Side-chain swaps in a minibinder against the sulfurtransferase TusA

The target is TusA from Alphaproteobacteria: MWTKCNIAASSSDMEHDDTLDAVGLLCPLPVLKARKRLKSLQTGQVLRMVASDPAAQIDVPHFCTEADHTFLGTDESDENTVYYIQKN

The starting binder has 93 residues: QSEEDAEKVISQYILERRRKFYRRMLKKDPKKMAKYIKKMFKQHAENPDELIKYFKEQSKKKISDNKEELVEEFREIANMSDEDVIKILRKVL

Co-folded model of the target and the binder:
């Protein structure tokens, strides 16, 4: 039954339903854009946001708590951080 | 007078949860921190309505009702010298 395996889904890459580019925007602009984008998503869907402002590592978890969304985690790259937010 | 106004605005727009992070940036590289603050206020001037509303929601401090004066002050801060911004940041952080 190995043809039914989702082998690619077992990678560390997190599945998402929408992507938001917030590179170059300084806080609080990334979370303001995320707030607007999440209104257009359905419960359970995941937003992938890319941000370059290191202060987003403070603002994004705080926003998720305030807005009752789930902060799933981050992936860091050379100069950016990717944030995964699940709409509740 | 102008520097006093800038100090008040910068102090009003520093959220408490970010304060420890900003102190570390200022200590590590004051010029980089000043450029960061100037870029932040440049973006505030470009997006004034939503940002003013957000900071009123997030800050316990009183925020001016005069949008046009705030936007002009945001622009003034964005054009300050690095040294003047560092001086203010050392006062408010």
């Amino acid at each position: 039954m190995w043809t039914k395996c989702n082998i690619a889904a077992s990678s560390s890459d997190m599945e998402h339903d929408d992507t938001l580019d917030a590179v170059g925007l300084l806080c609080p602009l990334p979370v303001l854009k995320a707030r607007k984008r999440l209104k257009s998503l359905q419960t359970g869907q995941v937003l992938r946001m890319v941000a370059s402002d290191p202060a987003a590592q403070i603002d994004v978890p705080h926003f998720c708590t305030e807005a009752d969304h789930t902060f799933l985690g981050t992936d860091e790259s050379d100069e950016n951080t990717v944030y995964y937010i699940q709409k509740n | 007078q102008s520097e006093e106004d800038a100090e008040k605005v910068i102090s009003q727009y520093i959220l408490e949860r970010r304060r420890k992070f900003y102190r570390r940036m200022l200590k590590k590289d004051p010029k980089k921190m000043a450029k960061y603050i100037k870029k932040m206020f440049k973006q505030h001037a470009e997006n004034p309505d939503e940002l003013i509303k957000y900071f009123k929601e997030q800050s316990k401090k009183k925020i001016s009702d005069n949008k046009e004066e705030l936007v002009e002050e945001f622009r003034e801060i964005a054009n300050m010298s690095d040294e003047d911004v560092i001086k203010i940041l050392r006062k408010v952080l």

The site spans a target loop from G24 to P28, the helix that follows it, and a second helical stretch running from nonpolar P54, A55 and I58 to polar D59, H62 and E66. The binder meets it with helices 2, 3 and 4. All structures and binding effects here are model predictions, and experiments might show otherwise. Each mutant is compared with the working design, the best sequence up to that point.

1. The F21I mutant looks like an improvement in predicted binding. On helix 2, phenylalanine lies against target P54, A55 and I58, whereas isoleucine keeps only P54. However, binder Y22, M25 and M40 now reach target A55, P54 and L26, respectively, so the smaller residue may let its neighbours settle closer. The swap enters the working design.

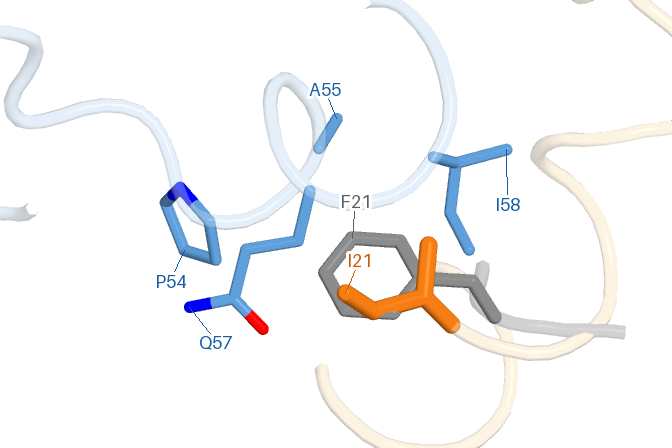
F21I, with the old side chain gray, the new one orange, and target P54, A55, Q57 and I58 blue. Only one of the repeated predictions is pictured each time, with dashes for its possible hydrogen bonds; the text counts only contacts that most of the models share.

2. The Q43H/H44S mutant is classed as strongly affinity-reducing in the model. On helix 3, Q43 hydrogen-bonds to the backbone of target G24 and L26, while H44 only grazes the loop. The mutant cannot be placed reliably. Loss of the glutamine's bonds is a plausible cause, though the swaps are not separated.

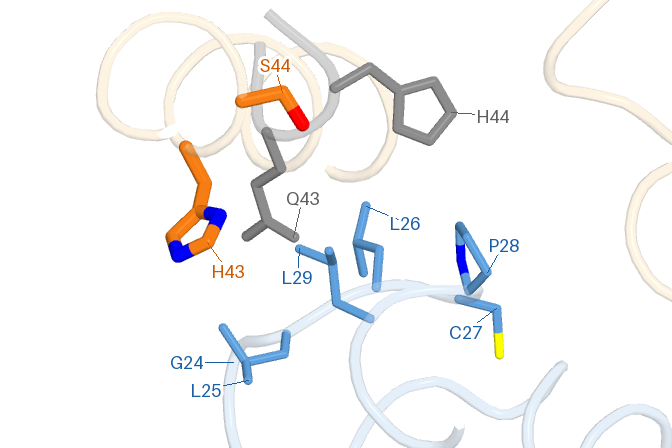
Q43H and H44S beside target G24 through L29.

3. The M40F/E50F mutant registers a large predicted regression from the working design. Binder M40 rests against target L26, and E50, on helix 4, scarcely reaches target L32. No dependable arrangement emerges afterward. A rigid ring may fit poorly where methionine can bend, but either swap could be responsible.

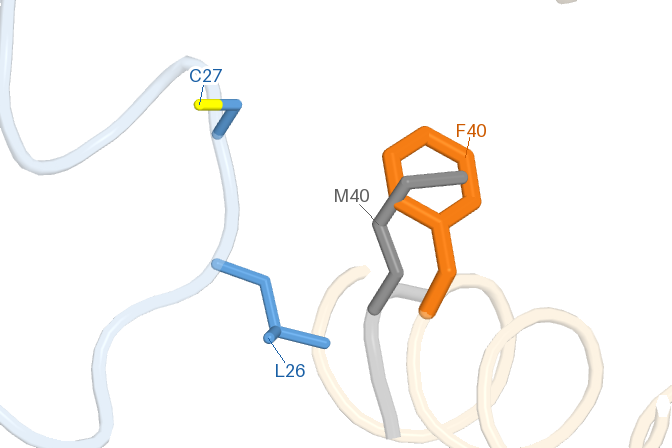
M40F beside target L26 and C27.

4. The Y36E/L51K change is predicted to hurt binding severely. Y36, on helix 3, covers target L26 and hydrogen-bonds to target D53, while L51, on helix 4, meets target P28. The mutant has no trustworthy placement, perhaps because it brings charges to nonpolar surfaces and an acid near an aspartate.

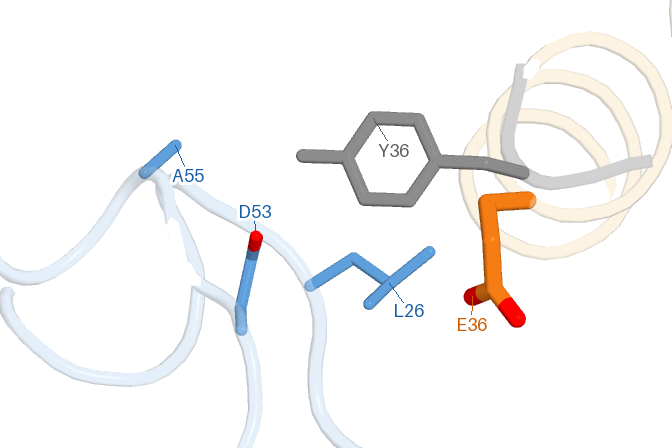
Y36E laid onto the earlier design's pose, near target L26, D53 and A55.

5. It seems from the model that K39R/Y54N binds far less strongly than the working design. Arginine loses the lysine's hydrogen bond to the target G24 backbone, and asparagine keeps the tyrosine's contact with target P28 but not L32. Links from helix 4 to target R35 and E66 also vanish, suggesting a wider loosening.

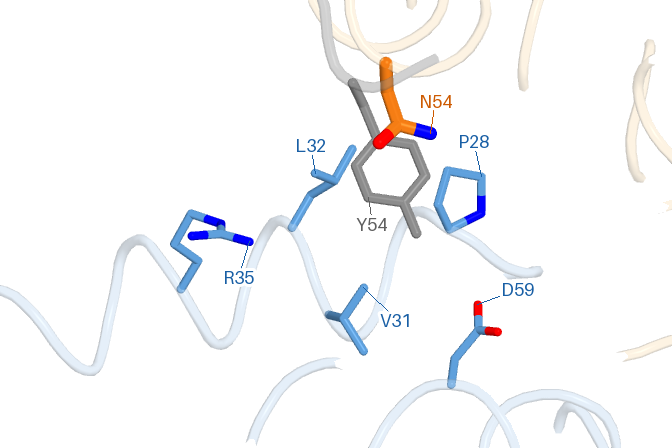
Y54N among target P28, V31, L32 and R35.

6. The K39H mutant looks like a step backward in predicted affinity. Histidine still touches target L26 but makes no hydrogen bond to the target G24 backbone. This lone swap suggests that lysine's reach to the backbone matters here on helix 3.

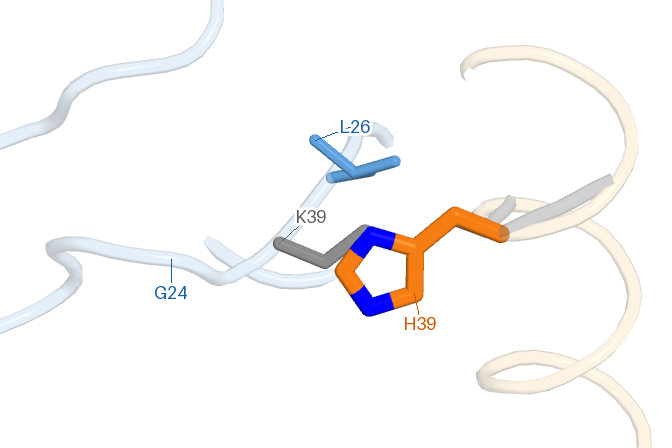
K39H beside target G24 and L26.

7. For M25F, the computed classification is strongly affinity-reducing. Methionine on helix 2 leans on target P54, and with phenylalanine the binder's position becomes uncertain. The space may suit a flexible chain better than a broad ring.

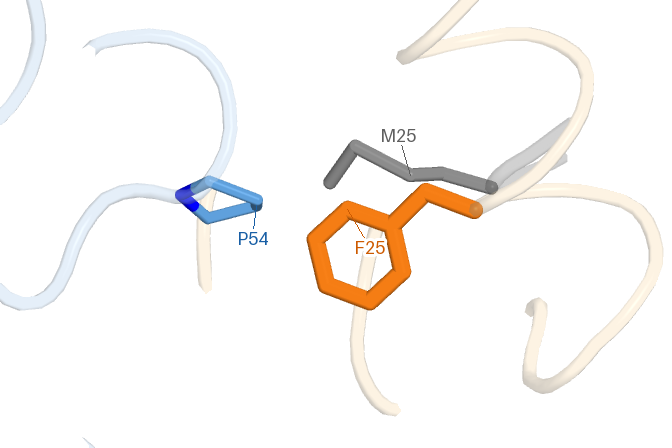
M25F beside target P54.

8. Y36R/F55V marks a large computed regression. It removes the tyrosine that engages target L26 and D53, along with a helix 4 phenylalanine that has no stable contact in this working design. No reliable complex results. Position 36 may need its ring and hydroxyl, although neither swap there is tested alone.

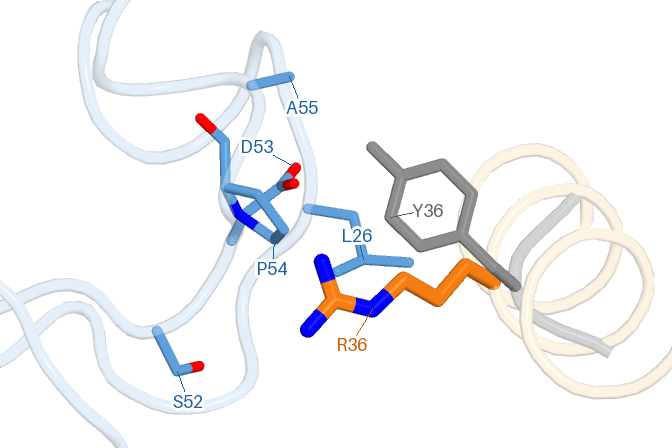
Y36R laid onto the earlier design's pose, near target L26, D53 and P54.

9. The R17E/K39I change is expected to hurt binding. R17, on helix 2, lies along target I58 and H62 and forms a salt bridge with target D59. Glutamate loses the bridge and only brushes that surface. Isoleucine at 39 keeps target L26 but cannot hydrogen-bond to target G24, so both swaps may contribute.

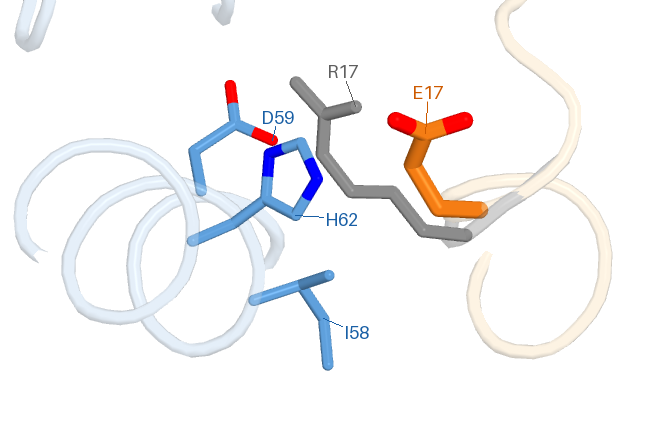
R17E facing target I58, D59 and H62.

10. The R17Y mutant appears, in the prediction, to bind far less strongly than the working design. Tyrosine retains target I58 and H62 but trades the salt bridge with target D59 for a hydrogen bond. Binder R18 and Y22 also lose target C27 and A55, respectively. Both replacements of R17 point to a preference for positive charge.

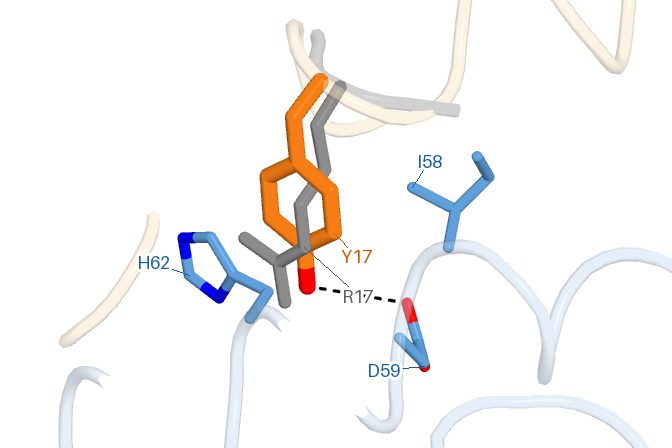
R17Y facing target I58, D59 and H62.

11. The A6I/Q58K mutant looks like a setback for modelled binding. Position 6, on helix 1, has no lasting target contact either way. On helix 4, lysine converts the glutamine's hydrogen bond with target E66 into a salt bridge, but also approaches target R35. Repulsion between these like charges may outweigh the new pairing.

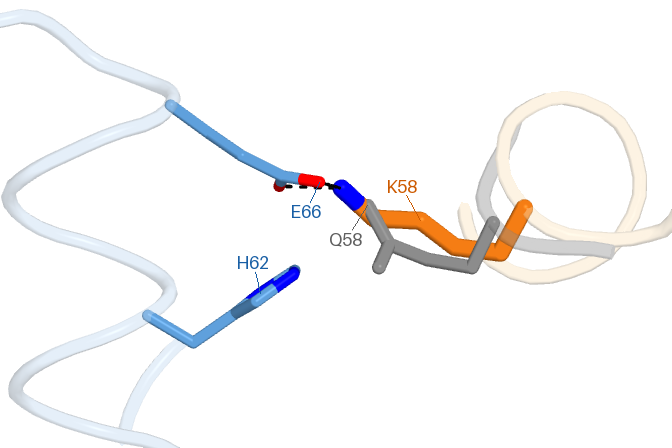
Q58K near target H62 and E66.

12. The model classes Y13F/R18H as affinity-enhancing. On helix 2, histidine exchanges the arginine's salt bridge with target D59 for a hydrogen bond, keeps target C27, and adds target A55 and I58. Binder E50 also gains a salt bridge with target R35. Since position 13 makes no stable contact, the compact ring's fit is the likelier explanation, though it is not isolated. Both swaps are carried forward.

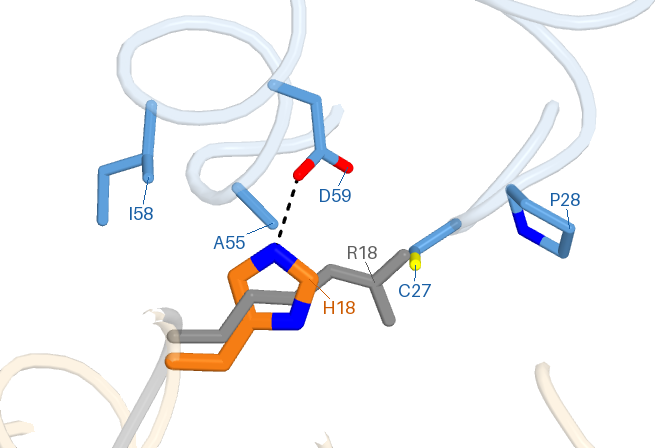
R18H among target C27, A55, I58 and D59.

13. F55R registers essentially no predicted change from the working design. Phenylalanine, which by now contacts target P28, gives way to an arginine that hydrogen-bonds to the target C27 backbone, while binder E50 loses its salt bridge. Gains and losses may cancel, and F55 stays.

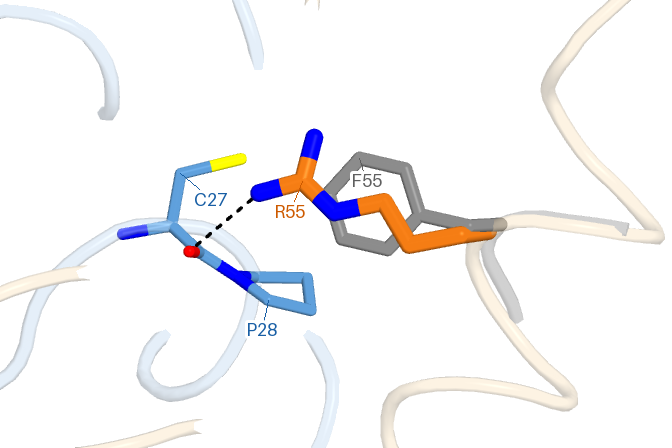
F55R beside target C27 and P28.

14. The I21L/L51V change is predicted to help binding. Leucine adds target A55 to the isoleucine's current contacts with target P54 and I58, and valine preserves the contact with target P28. Binder Y36 and N47 gain target P54 and L29, respectively, while E50 lets go of target L32 and R35. A closer nonpolar fit may explain the pair's advantage, and both swaps join the working design.

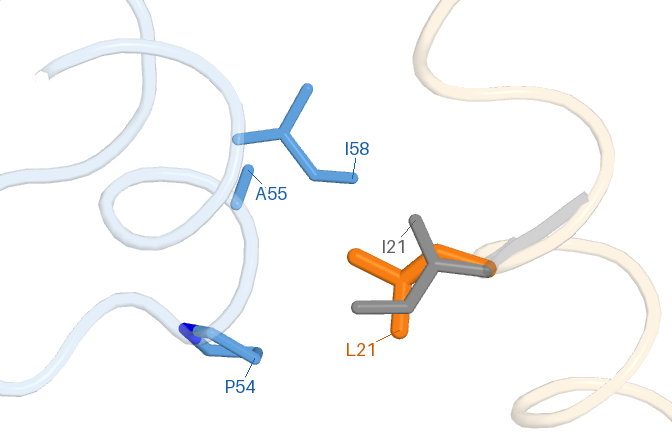
I21L against target P54, A55 and I58.

15. It seems that R23K/Q58N binds about as strongly as the working design in the model. Position 23, on helix 2, has no persistent target partner. The shorter amide at 58 loses the hydrogen bond to target E66, while binder Y54 gains target V31, so that bond may be dispensable or compensated. Neither swap is kept.

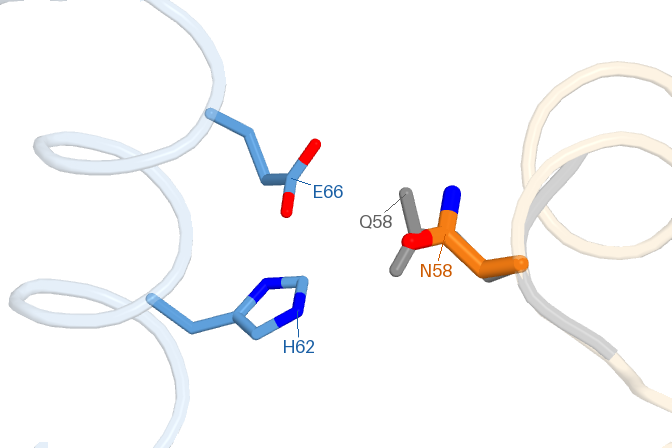
Q58N near target H62 and E66.

16. The E50W mutant looks like an even trade in predicted affinity. Glutamate, now paired with target K36, is replaced by a ring spread across target L29, L32, K33 and K36. The added surface may only repay the lost salt bridge, and E50 remains.

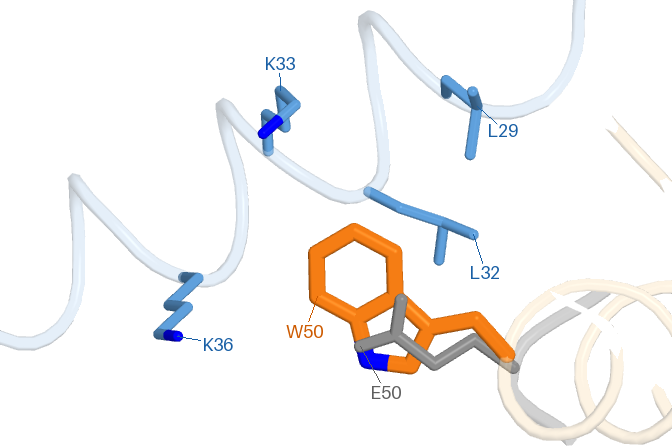
E50W along target L29, L32, K33 and K36.

17. The Q43N/Y54M mutant is classed as affinity-reducing by the prediction. Asparagine still touches target L29 but loses the backbone bonds to target G24 and L26, presumably because it is too short. Methionine keeps target P28 but not L32, and binder Q58 loses its bond to target E66. The cost cannot be assigned to one swap.

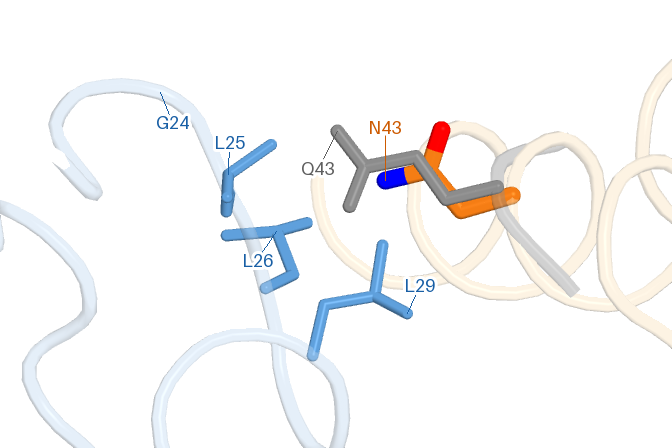
Q43N beside target G24, L25, L26 and L29.

The best design overall carries Y13F, R18H, F21L and L51V, and is predicted to bind far better than the start, with a confidently modelled interface.

Its sequence is: QSEEDAEKVISQFILERHRKLYRRMLKKDPKKMAKYIKKMFKQHAENPDEVIKYFKEQSKKKISDNKEELVEEFREIANMSDEDVIKILRKVL

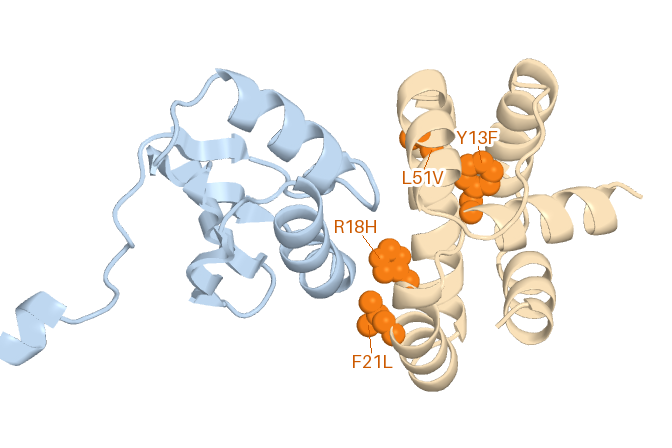
The final complex, with the target pale blue, the binder pale orange, and side chains that differ from the start as orange spheres.

Along the target helix bearing P54 to H62, the predictions favor a binder with arginine at 17 to pair with target D59, histidine at 18, leucine at 21 and flexible methionine at 25. At the target loop, they favor long polar side chains that reach the backbone, binder K39 and Q43, with Y36 and M40 around target L26 and the tyrosine also bonded to target D53. On helix 4, they favor a small nonpolar residue at 51 against target P28 and a tyrosine at 54 spanning target P28 and L32. The preferences at binder positions 18, 36, 40, 43, 51 and 54 rest on paired swaps and are less certain.

The predictions disfavor removing the positive charge at binder position 17, placing phenylalanine at 25, or giving up the hydrogen bonds to the loop backbone. More tentatively, they disfavor charges at 36 or 51, a ring at 40, and lysine at 58 near target R35. Binder positions 50, 55 and 58 tolerate some variation, but new contacts there bring no predicted gain.